# Reading a nanobody interface on PilZ

The starting design is a 124-residue nanobody modelled against several strands and nearby loops of the pilus assembly protein PilZ from Lysobacter.

Target sequence: MSDVDFRSRRHKPRRDVEGRVEVTDCMTGKVVGRIGNLSESGMLLLVDGQLRADALYQLRFDLSSVAPGNDPVQVGAQVLWLDPDAVQGRTWAGLHFIHLPPGQRRRLQAWIERGSG

Starting binder: QVQLQESGGGLVQAGGSLRLSCAASEHTSNFYIVGWFRQAPGKEREFVAAIFLADGSIYYADSVKGRFTISRDNAKRTQYLQMSSLKPEDTAVYYCAAQVNITDGDDYYPEIYWGQGTQVTVSS

Predicted starting complex, target first:
Amino acid sequence: MSDVDFRSRRHKPRRDVEGRVEVTDCMTGKVVGRIGNLSESGMLLLVDGQLRADALYQLRFDLSSVAPGNDPVQVGAQVLWLDPDAVQGRTWAGLHFIHLPPGQRRRLQAWIERGSG
Amino acid sequence: QVQLQESGGGLVQAGGSLRLSCAASEHTSNFYIVGWFRQAPGKEREFVAAIFLADGSIYYADSVKGRFTISRDNAKRTQYLQMSSLKPEDTAVYYCAAQVNITDGDDYYPEIYWGQGTQVTVSS
């Protein structure tokens, strides 16, 4: 097994979302942002409201607009970091999934692998 | 103002068990989520377990699934973390946490209350 193969197998791929996919807080029903990219374990979110670092959320999003045939996904997530860009007026958030049902995890993984190369 | 107080930490051998408790100081709290986090020396505080009280959902970090159980006695406003099959990697200060949602004008966001922490040390 080559070093390249070992390193490639250790990386968790991410896939950019090439359209507007909004993420909704299940508790409030309010949109909290839109997805920049996804991995099997997390999400980069362009924040569209108020999020708090360390806080836990139940979130939902629907990839059907950019990946037809996918069901809506509900995750438990923790906000790990916020990165405000005062110059551009944008805030990015890194989220870690604390819960993703196994069936939804497998579908997400498949979608990510098809697009990430 | 809500204050959280942990208890039940201590020194335990690998493979052993501990039960942590966390009580809130006020009976009028409107917590939405209760949970446990931990912090090992030189590391970031990390998620361990939580209960989303509205629907009863329970989540665990992958590193503790099958070994730890979170529960809550709502009448006592006390949450518990039953820890079993403990490993040296579980050594940390364990923090009780509770989230409430705060309205600020038309905005709505969580606020987190933290306990002071209780030390758990797992010897090999």

Numbering runs sequentially along each chain, rather than by an antibody scheme. The binder's Ile33, Phe37, Phe47, Phe52 and Gln99 gather around target Leu56. In the CDR2 loop, Asp55 and Tyr59 hydrogen-bond to target Gln58, while CDR3 reaches from the target's Met27 loop to its Arg52 and Ala55.

All structures and binding effects described here are computed, not measured. Each variant makes swaps in the current lead, the best binder so far.

## 1. Positions 54 and 55

What happens when Ala54 goes to Trp and Asp55 to Asn?

The pair is expected to help, and this variant becomes the current lead. Ala54 had no stable contact, whereas Trp54 lies against target Cys26, Met27 and Gln58 and hydrogen-bonds to that glutamine. Asn55 keeps the bond Asp55 made to target Gln58. The large ring plausibly fills unused space, though neither swap is tested alone.

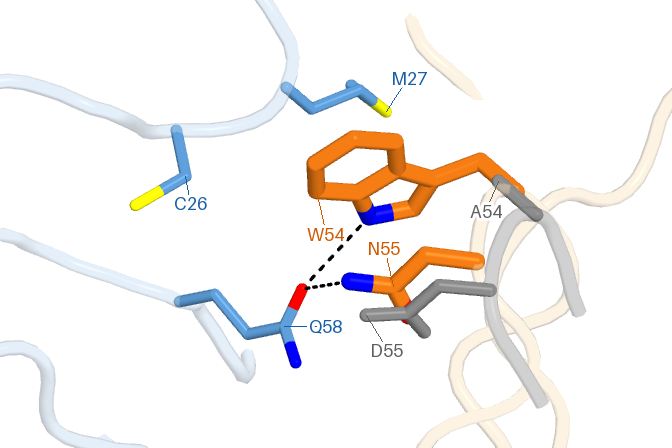
Ala54 to Trp and Asp55 to Asn, with old side chains gray, new ones orange, and target Cys26, Met27 and Gln58 blue. Dashes in these pictures mark polar contacts in a single prediction; the discussion ignores those that don't recur across predictions.

## 2. Positions 32, 59 and 112

How does the lead respond to Tyr32 to Arg, Tyr59 to Ser and Ile112 to Arg?

These swaps are expected to hurt badly. In the lead, Tyr32 touches target Met27, Tyr59 spans target Gln58, Gly76, Ile98 and His99, and Ile112 meets target Asp54 and Ala55. The variant cannot be placed reliably, so lost packing is only a possible explanation.

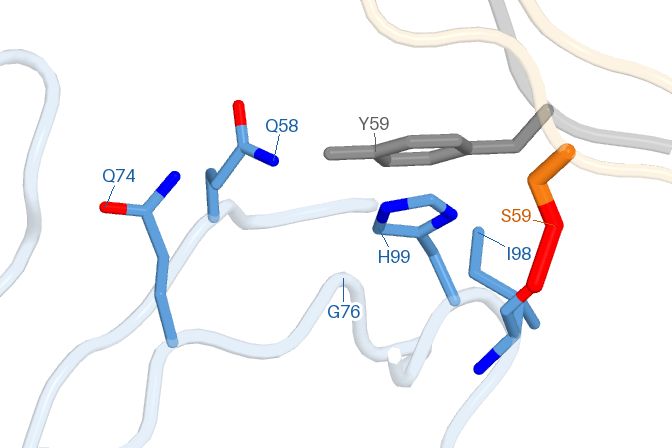
Tyr59 to Ser beside target Gln58, Gly76, Ile98 and His99.

## 3. Positions 32, 52 and 110

What follows from Tyr32 to Trp, Phe52 to Tyr and Pro110 to Val?

The expected harm is large. Tyr32 rested on target Met27, Phe52 on target Leu56, Tyr57 and Gln58, and Pro110 on target Arg52. Larger aromatics might crowd the interface, and losing proline might loosen CDR3, but no dependable pose emerges to check either idea.

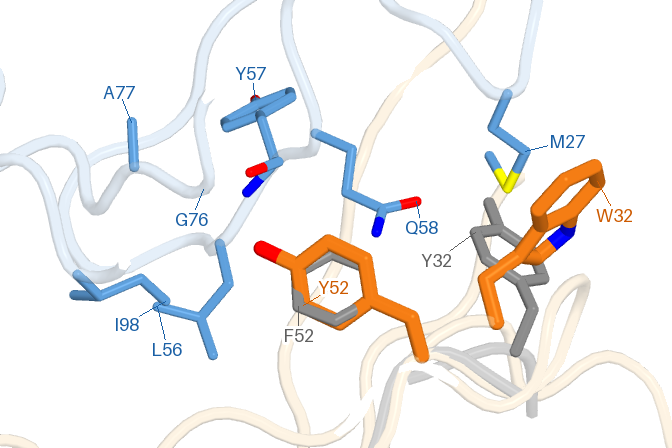
Phe52 to Tyr and Tyr32 to Trp, overlaid on the earlier pose near target Met27, Leu56 and Gln58.

## 4. Positions 54, 106 and 112

Do Trp54 to Asp, Asp106 to Glu and Ile112 to Arg help or hurt?

They are expected to hurt severely, and the binder's placement becomes uncertain. Aspartate lacks the ring that covered target Cys26 and Met27. The other swaps alter residues that bonded through the backbone to target Lys30 and rested on target Asp54 and Ala55, so the cause remains open.

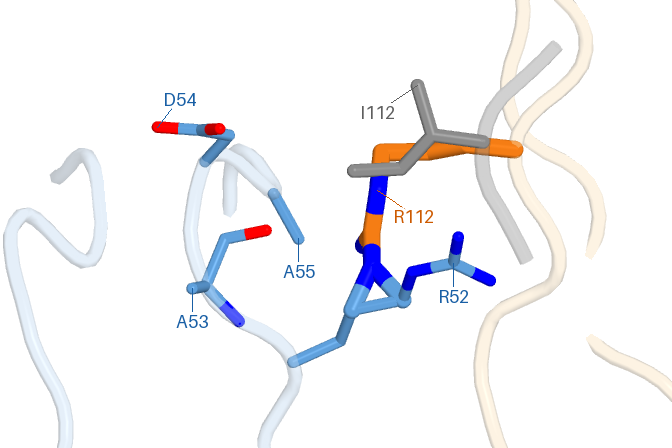
Ile112 to Arg near target Arg52, Asp54 and Ala55.

## 5. Positions 32, 33 and 108

Where do Tyr32 to Leu, Ile33 to Met and Tyr108 to Phe leave the design?

This set is expected to hurt. Leu32 and Met33 still reach target Met27 and Leu56, respectively, but Phe108 only grazes target Thr28, where tyrosine lay against both Thr28 and Lys30. Binder Ile112 loses target Ala55, while binder Phe37 gains target Gln78. These modest shifts single out no cause.

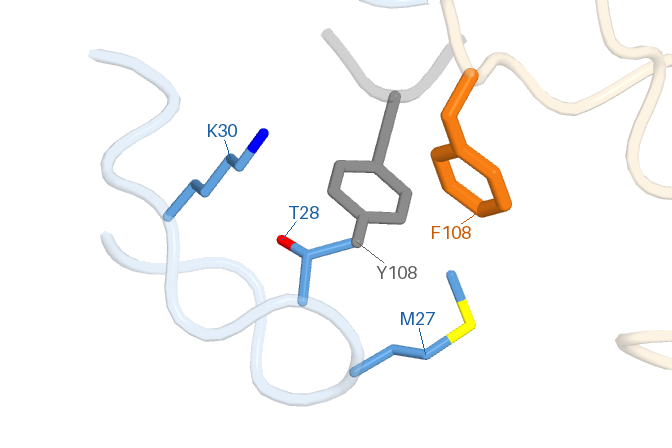
Tyr108 to Phe beside target Met27, Thr28 and Lys30.

## 6. Positions 52, 59 and 110

What is the effect of Phe52 to Leu, Tyr59 to Lys and Pro110 to Gln?

Together they are expected to hurt greatly. The variant gives up the rings of Phe52 and Tyr59 beside target Gln58, along with the proline against target Arg52. Flexible replacements may fit this surface poorly, although the model settles on no trustworthy arrangement.

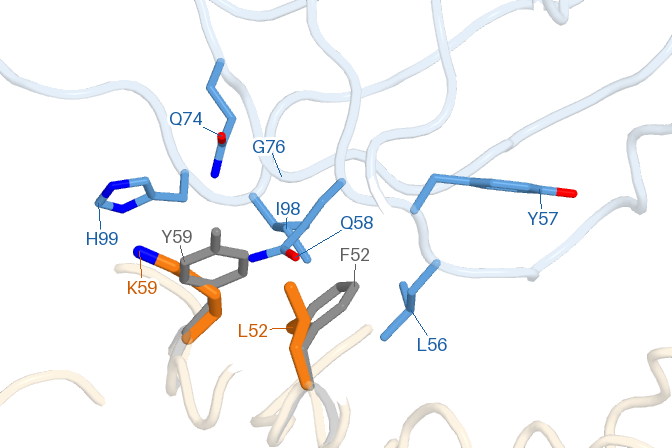
Tyr59 to Lys and Phe52 to Leu, superimposed on the earlier pose by target Leu56, Gln58 and Ile98.

## 7. Positions 59 and 108

How does Tyr59 to Arg fare alongside Tyr108 to Phe?

The combination is expected to hurt sharply. Arg59 still hydrogen-bonds to target Gln58 but packs only against target His99, and binder Trp54, Asn55 and Ser57 lose their bonds to that glutamine. Phe108 retains target Thr28 without Lys30. Since Phe108 also appeared in the milder setback of variant 5, disruption around position 59 seems the likelier cause.

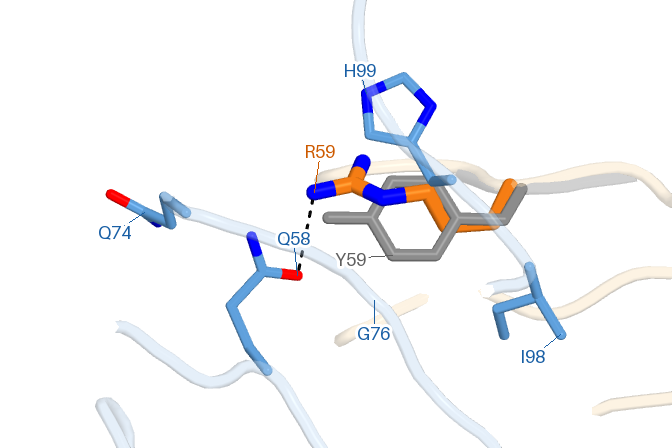
Tyr59 to Arg among target Gln58, Gly76, Ile98 and His99.

## 8. Positions 33, 59 and 106

What comes of Ile33 to Leu, Tyr59 to Lys and Asp106 to Glu?

Heavy harm to binding is predicted. Leu33 stays on target Leu56, but Lys59 keeps only target His99 of tyrosine's partners, now with a hydrogen bond. Glu106 loses the backbone bond to target Lys30, and binder Phe52 leaves target Leu56. New contacts from binder Tyr32 to target Asp25 and Tyr57 apparently cannot compensate.

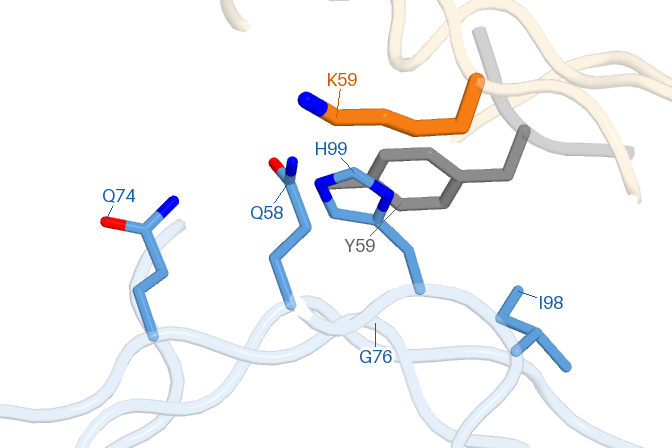
Tyr59 to Lys facing target Gln58, Ile98 and His99.

## 9. Positions 32, 54 and 101

What do Tyr32 to Thr, Trp54 to Ile and Asn101 to Ile do?

They are expected to make little difference, so the lead stays. Thr32 loses target Met27, Ile54 touches only that methionine, and Ile101 merely brushes it and target Thr28. Binder Asp106 also loses its bond to target Lys30. However, binder Ile33 and Phe52 now reach target Met27, and this nonpolar packing may offset the losses.

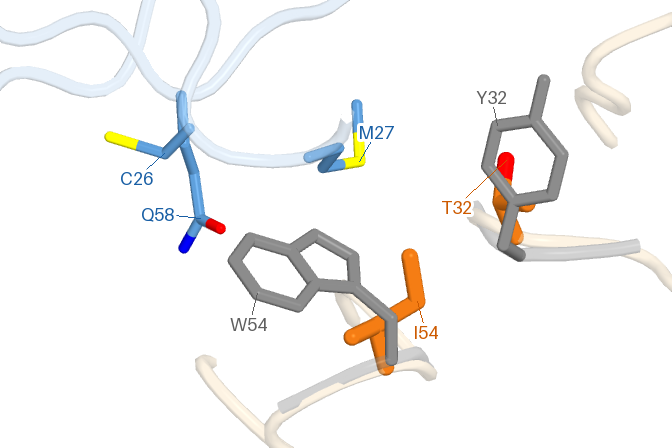
Trp54 to Ile and Tyr32 to Thr around target Cys26, Met27 and Gln58.

## 10. Positions 59, 108 and 110

How do Tyr59 to Glu, Tyr108 to Lys and Pro110 to Phe compare with the lead?

They are expected to hurt a great deal. Charged side chains replace the rings that lay on target Ile98 and Thr28, and a bulky ring replaces the proline by target Arg52. With no credible pose, their new contacts are unknown.

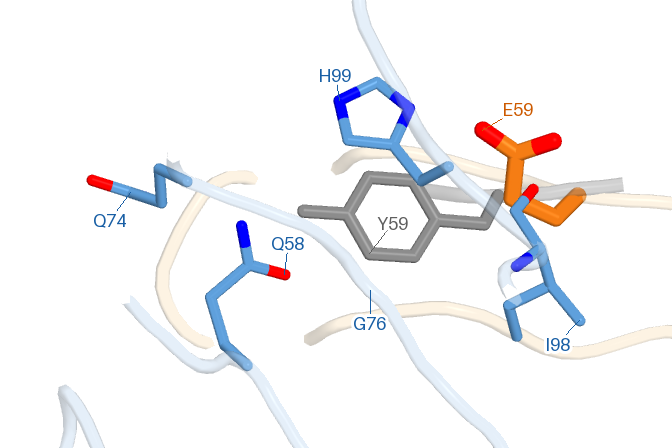
Tyr59 to Glu alongside target Gln58, Gly76 and Ile98.

## 11. Positions 32, 33 and 108

What results from Tyr32 to Thr, Ile33 to Val and Tyr108 to Ser?

This trio is expected to help, and it joins Trp54 and Asn55 in the current lead. Thr32 and Val33 maintain contact with target Met27 and Leu56, respectively, while Ser108 gives up tyrosine's packing and just skims target Thr28 and Gln50. Binder Phe37 gains target Gln78, and binder Tyr109 gains target Arg52, which loses its salt bridge to binder Glu111. Smaller side chains may let their neighbours settle better, but no swap can claim the credit alone.

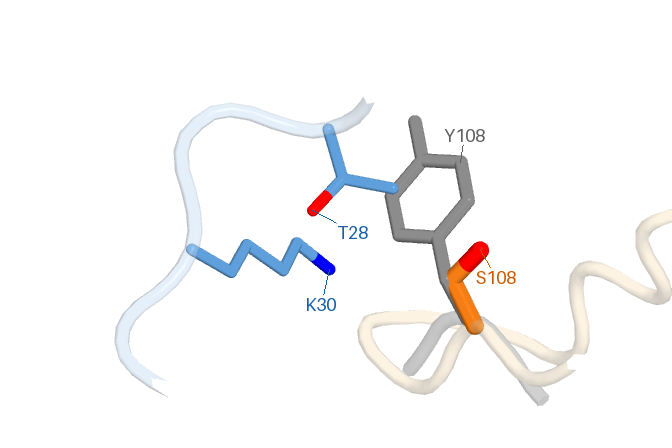
Tyr108 to Ser beside target Thr28 and Lys30.

## 12. Positions 52 and 59

What if Phe52 goes to Gln and Tyr59 to Glu?

The pair is expected to hurt severely, leaving no reliable pose. Their rings covered target Leu56 through Gln58, plus Gly76, Ile98 and His99. Polar replacements probably suit the nonpolar parts of that patch poorly.

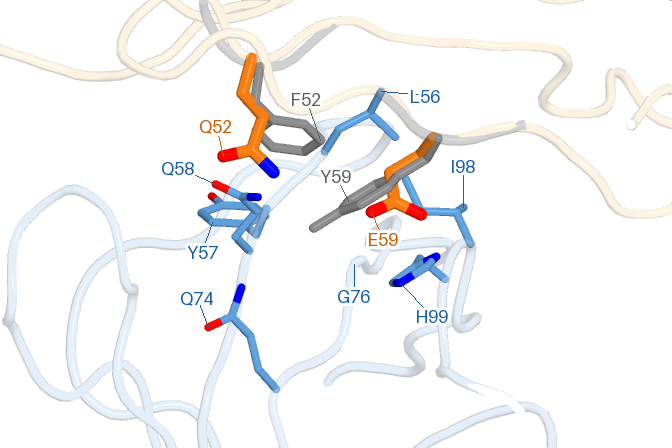
Tyr59 to Glu and Phe52 to Gln, laid over the earlier pose near target Leu56, Gln58 and Ile98.

## 13. Positions 54, 57 and 112

Which way do Trp54 to Arg, Ser57 to Ala and Ile112 to Leu move the design?

They are expected to hurt substantially. Arg54 touches target Met27 and bonds to its backbone but leaves target Cys26 and Gln58. Ala57 lacks the hydroxyl for serine's bond to that glutamine, while Leu112 preserves isoleucine's contacts. Binder Thr32 and Asn101 also lose target Met27, and binder Phe37 loses target Gln78. Thinner hydrogen bonding around the glutamine may contribute.

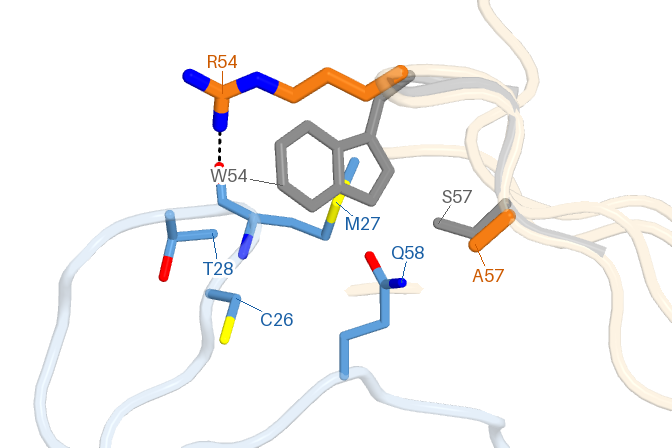
Trp54 to Arg and Ser57 to Ala near target Cys26, Met27 and Gln58.

## 14. Positions 99 and 110

How does the interface take Gln99 to Tyr with Pro110 to Trp?

The predicted damage is large. Gln99 lay on target Ala55 and Leu56 and bonded to the latter's backbone, while Pro110 in this lead nestles against target Arg52, Ala55 and Tyr57. Big rings may not fit there, though the variant's position is too uncertain to tell.

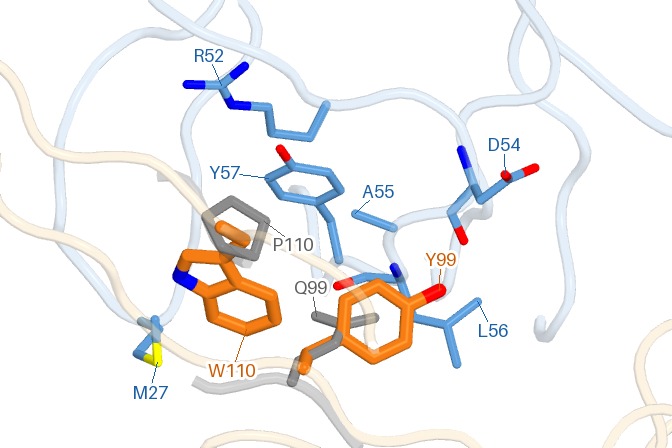
Pro110 to Trp and Gln99 to Tyr, mapped onto the earlier pose by target Arg52, Ala55, Leu56 and Tyr57.

## 15. Positions 52, 106 and 109

What changes with Phe52 to Ile, Asp106 to Glu and Tyr109 to Asn?

These swaps are expected to hurt greatly. Ile52 retains target Gln58 but loses Leu56 and Tyr57. Glu106 keeps the backbone bond to target Lys30, Asn109 hydrogen-bonds to target Gln50 and Arg52, and binder Ser108 and Pro110 gain bonds too. Yet binder Trp54 loses its bond to target Gln58, and binder Gln99 and Pro110 lose packing on target Leu56 and Ala55, respectively. Added polar contacts seem a poor substitute for central packing.

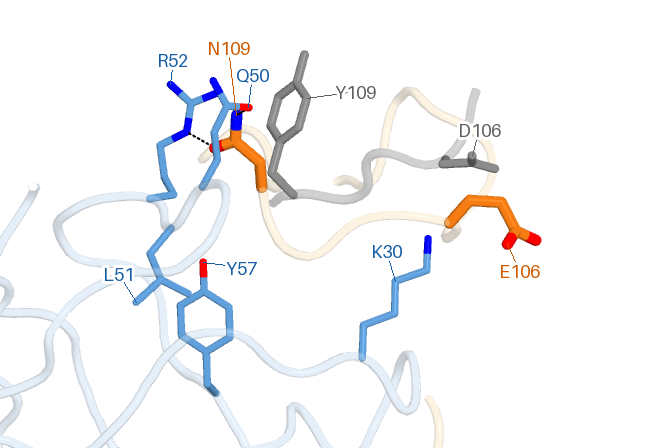
Tyr109 to Asn and Asp106 to Glu near target Lys30, Gln50 and Arg52.

## The resulting design and what PilZ favors

Variant 11 is the overall best and is predicted to be a far better binder than the start. It carries Tyr32 to Thr, Ile33 to Val, Ala54 to Trp, Asp55 to Asn and Tyr108 to Ser.

Final binder: QVQLQESGGGLVQAGGSLRLSCAASEHTSNFTVVGWFRQAPGKEREFVAAIFLWNGSIYYADSVKGRFTISRDNAKRTQYLQMSSLKPEDTAVYYCAAQVNITDGDDSYPEIYWGQGTQVTVSS

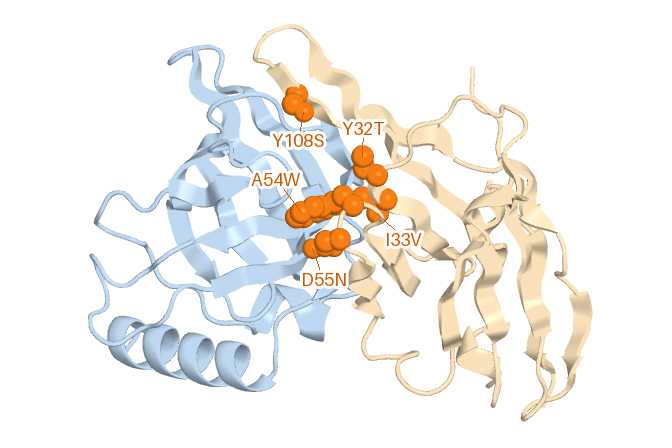
The whole final complex, with the target pale blue, the binder pale orange and side chains that differ from the start as orange spheres.

The predictions favor nonpolar cover over target Leu56 and Ile98, supplied by binder Val33, Phe37, Phe47, Phe52 and Tyr59. They also favor neutral hydrogen-bonding partners around target Gln58, namely binder Trp54, Asn55, Ser57 and Tyr59. Position 54 appears to suit a hydrophobic side chain against target Met27: a variant with isoleucine holds level, while those with charged residues fall far behind.

In CDR3, the favored design keeps Gln99 bonded to the target backbone, compact Pro110 by target Ala55 and Tyr57, and nonpolar Ile112 by target Asp54 and Ala55. Binder positions 32, 33 and 108 do well with small residues, at least as Thr, Val and Ser together.

The predictions argue against replacing binder Phe52, Tyr59 or Pro110, since every variant that does so fares far worse, though always alongside other swaps. They favor keeping the aromatic packing on the target's strands over trading it for charges or extra hydrogen bonds.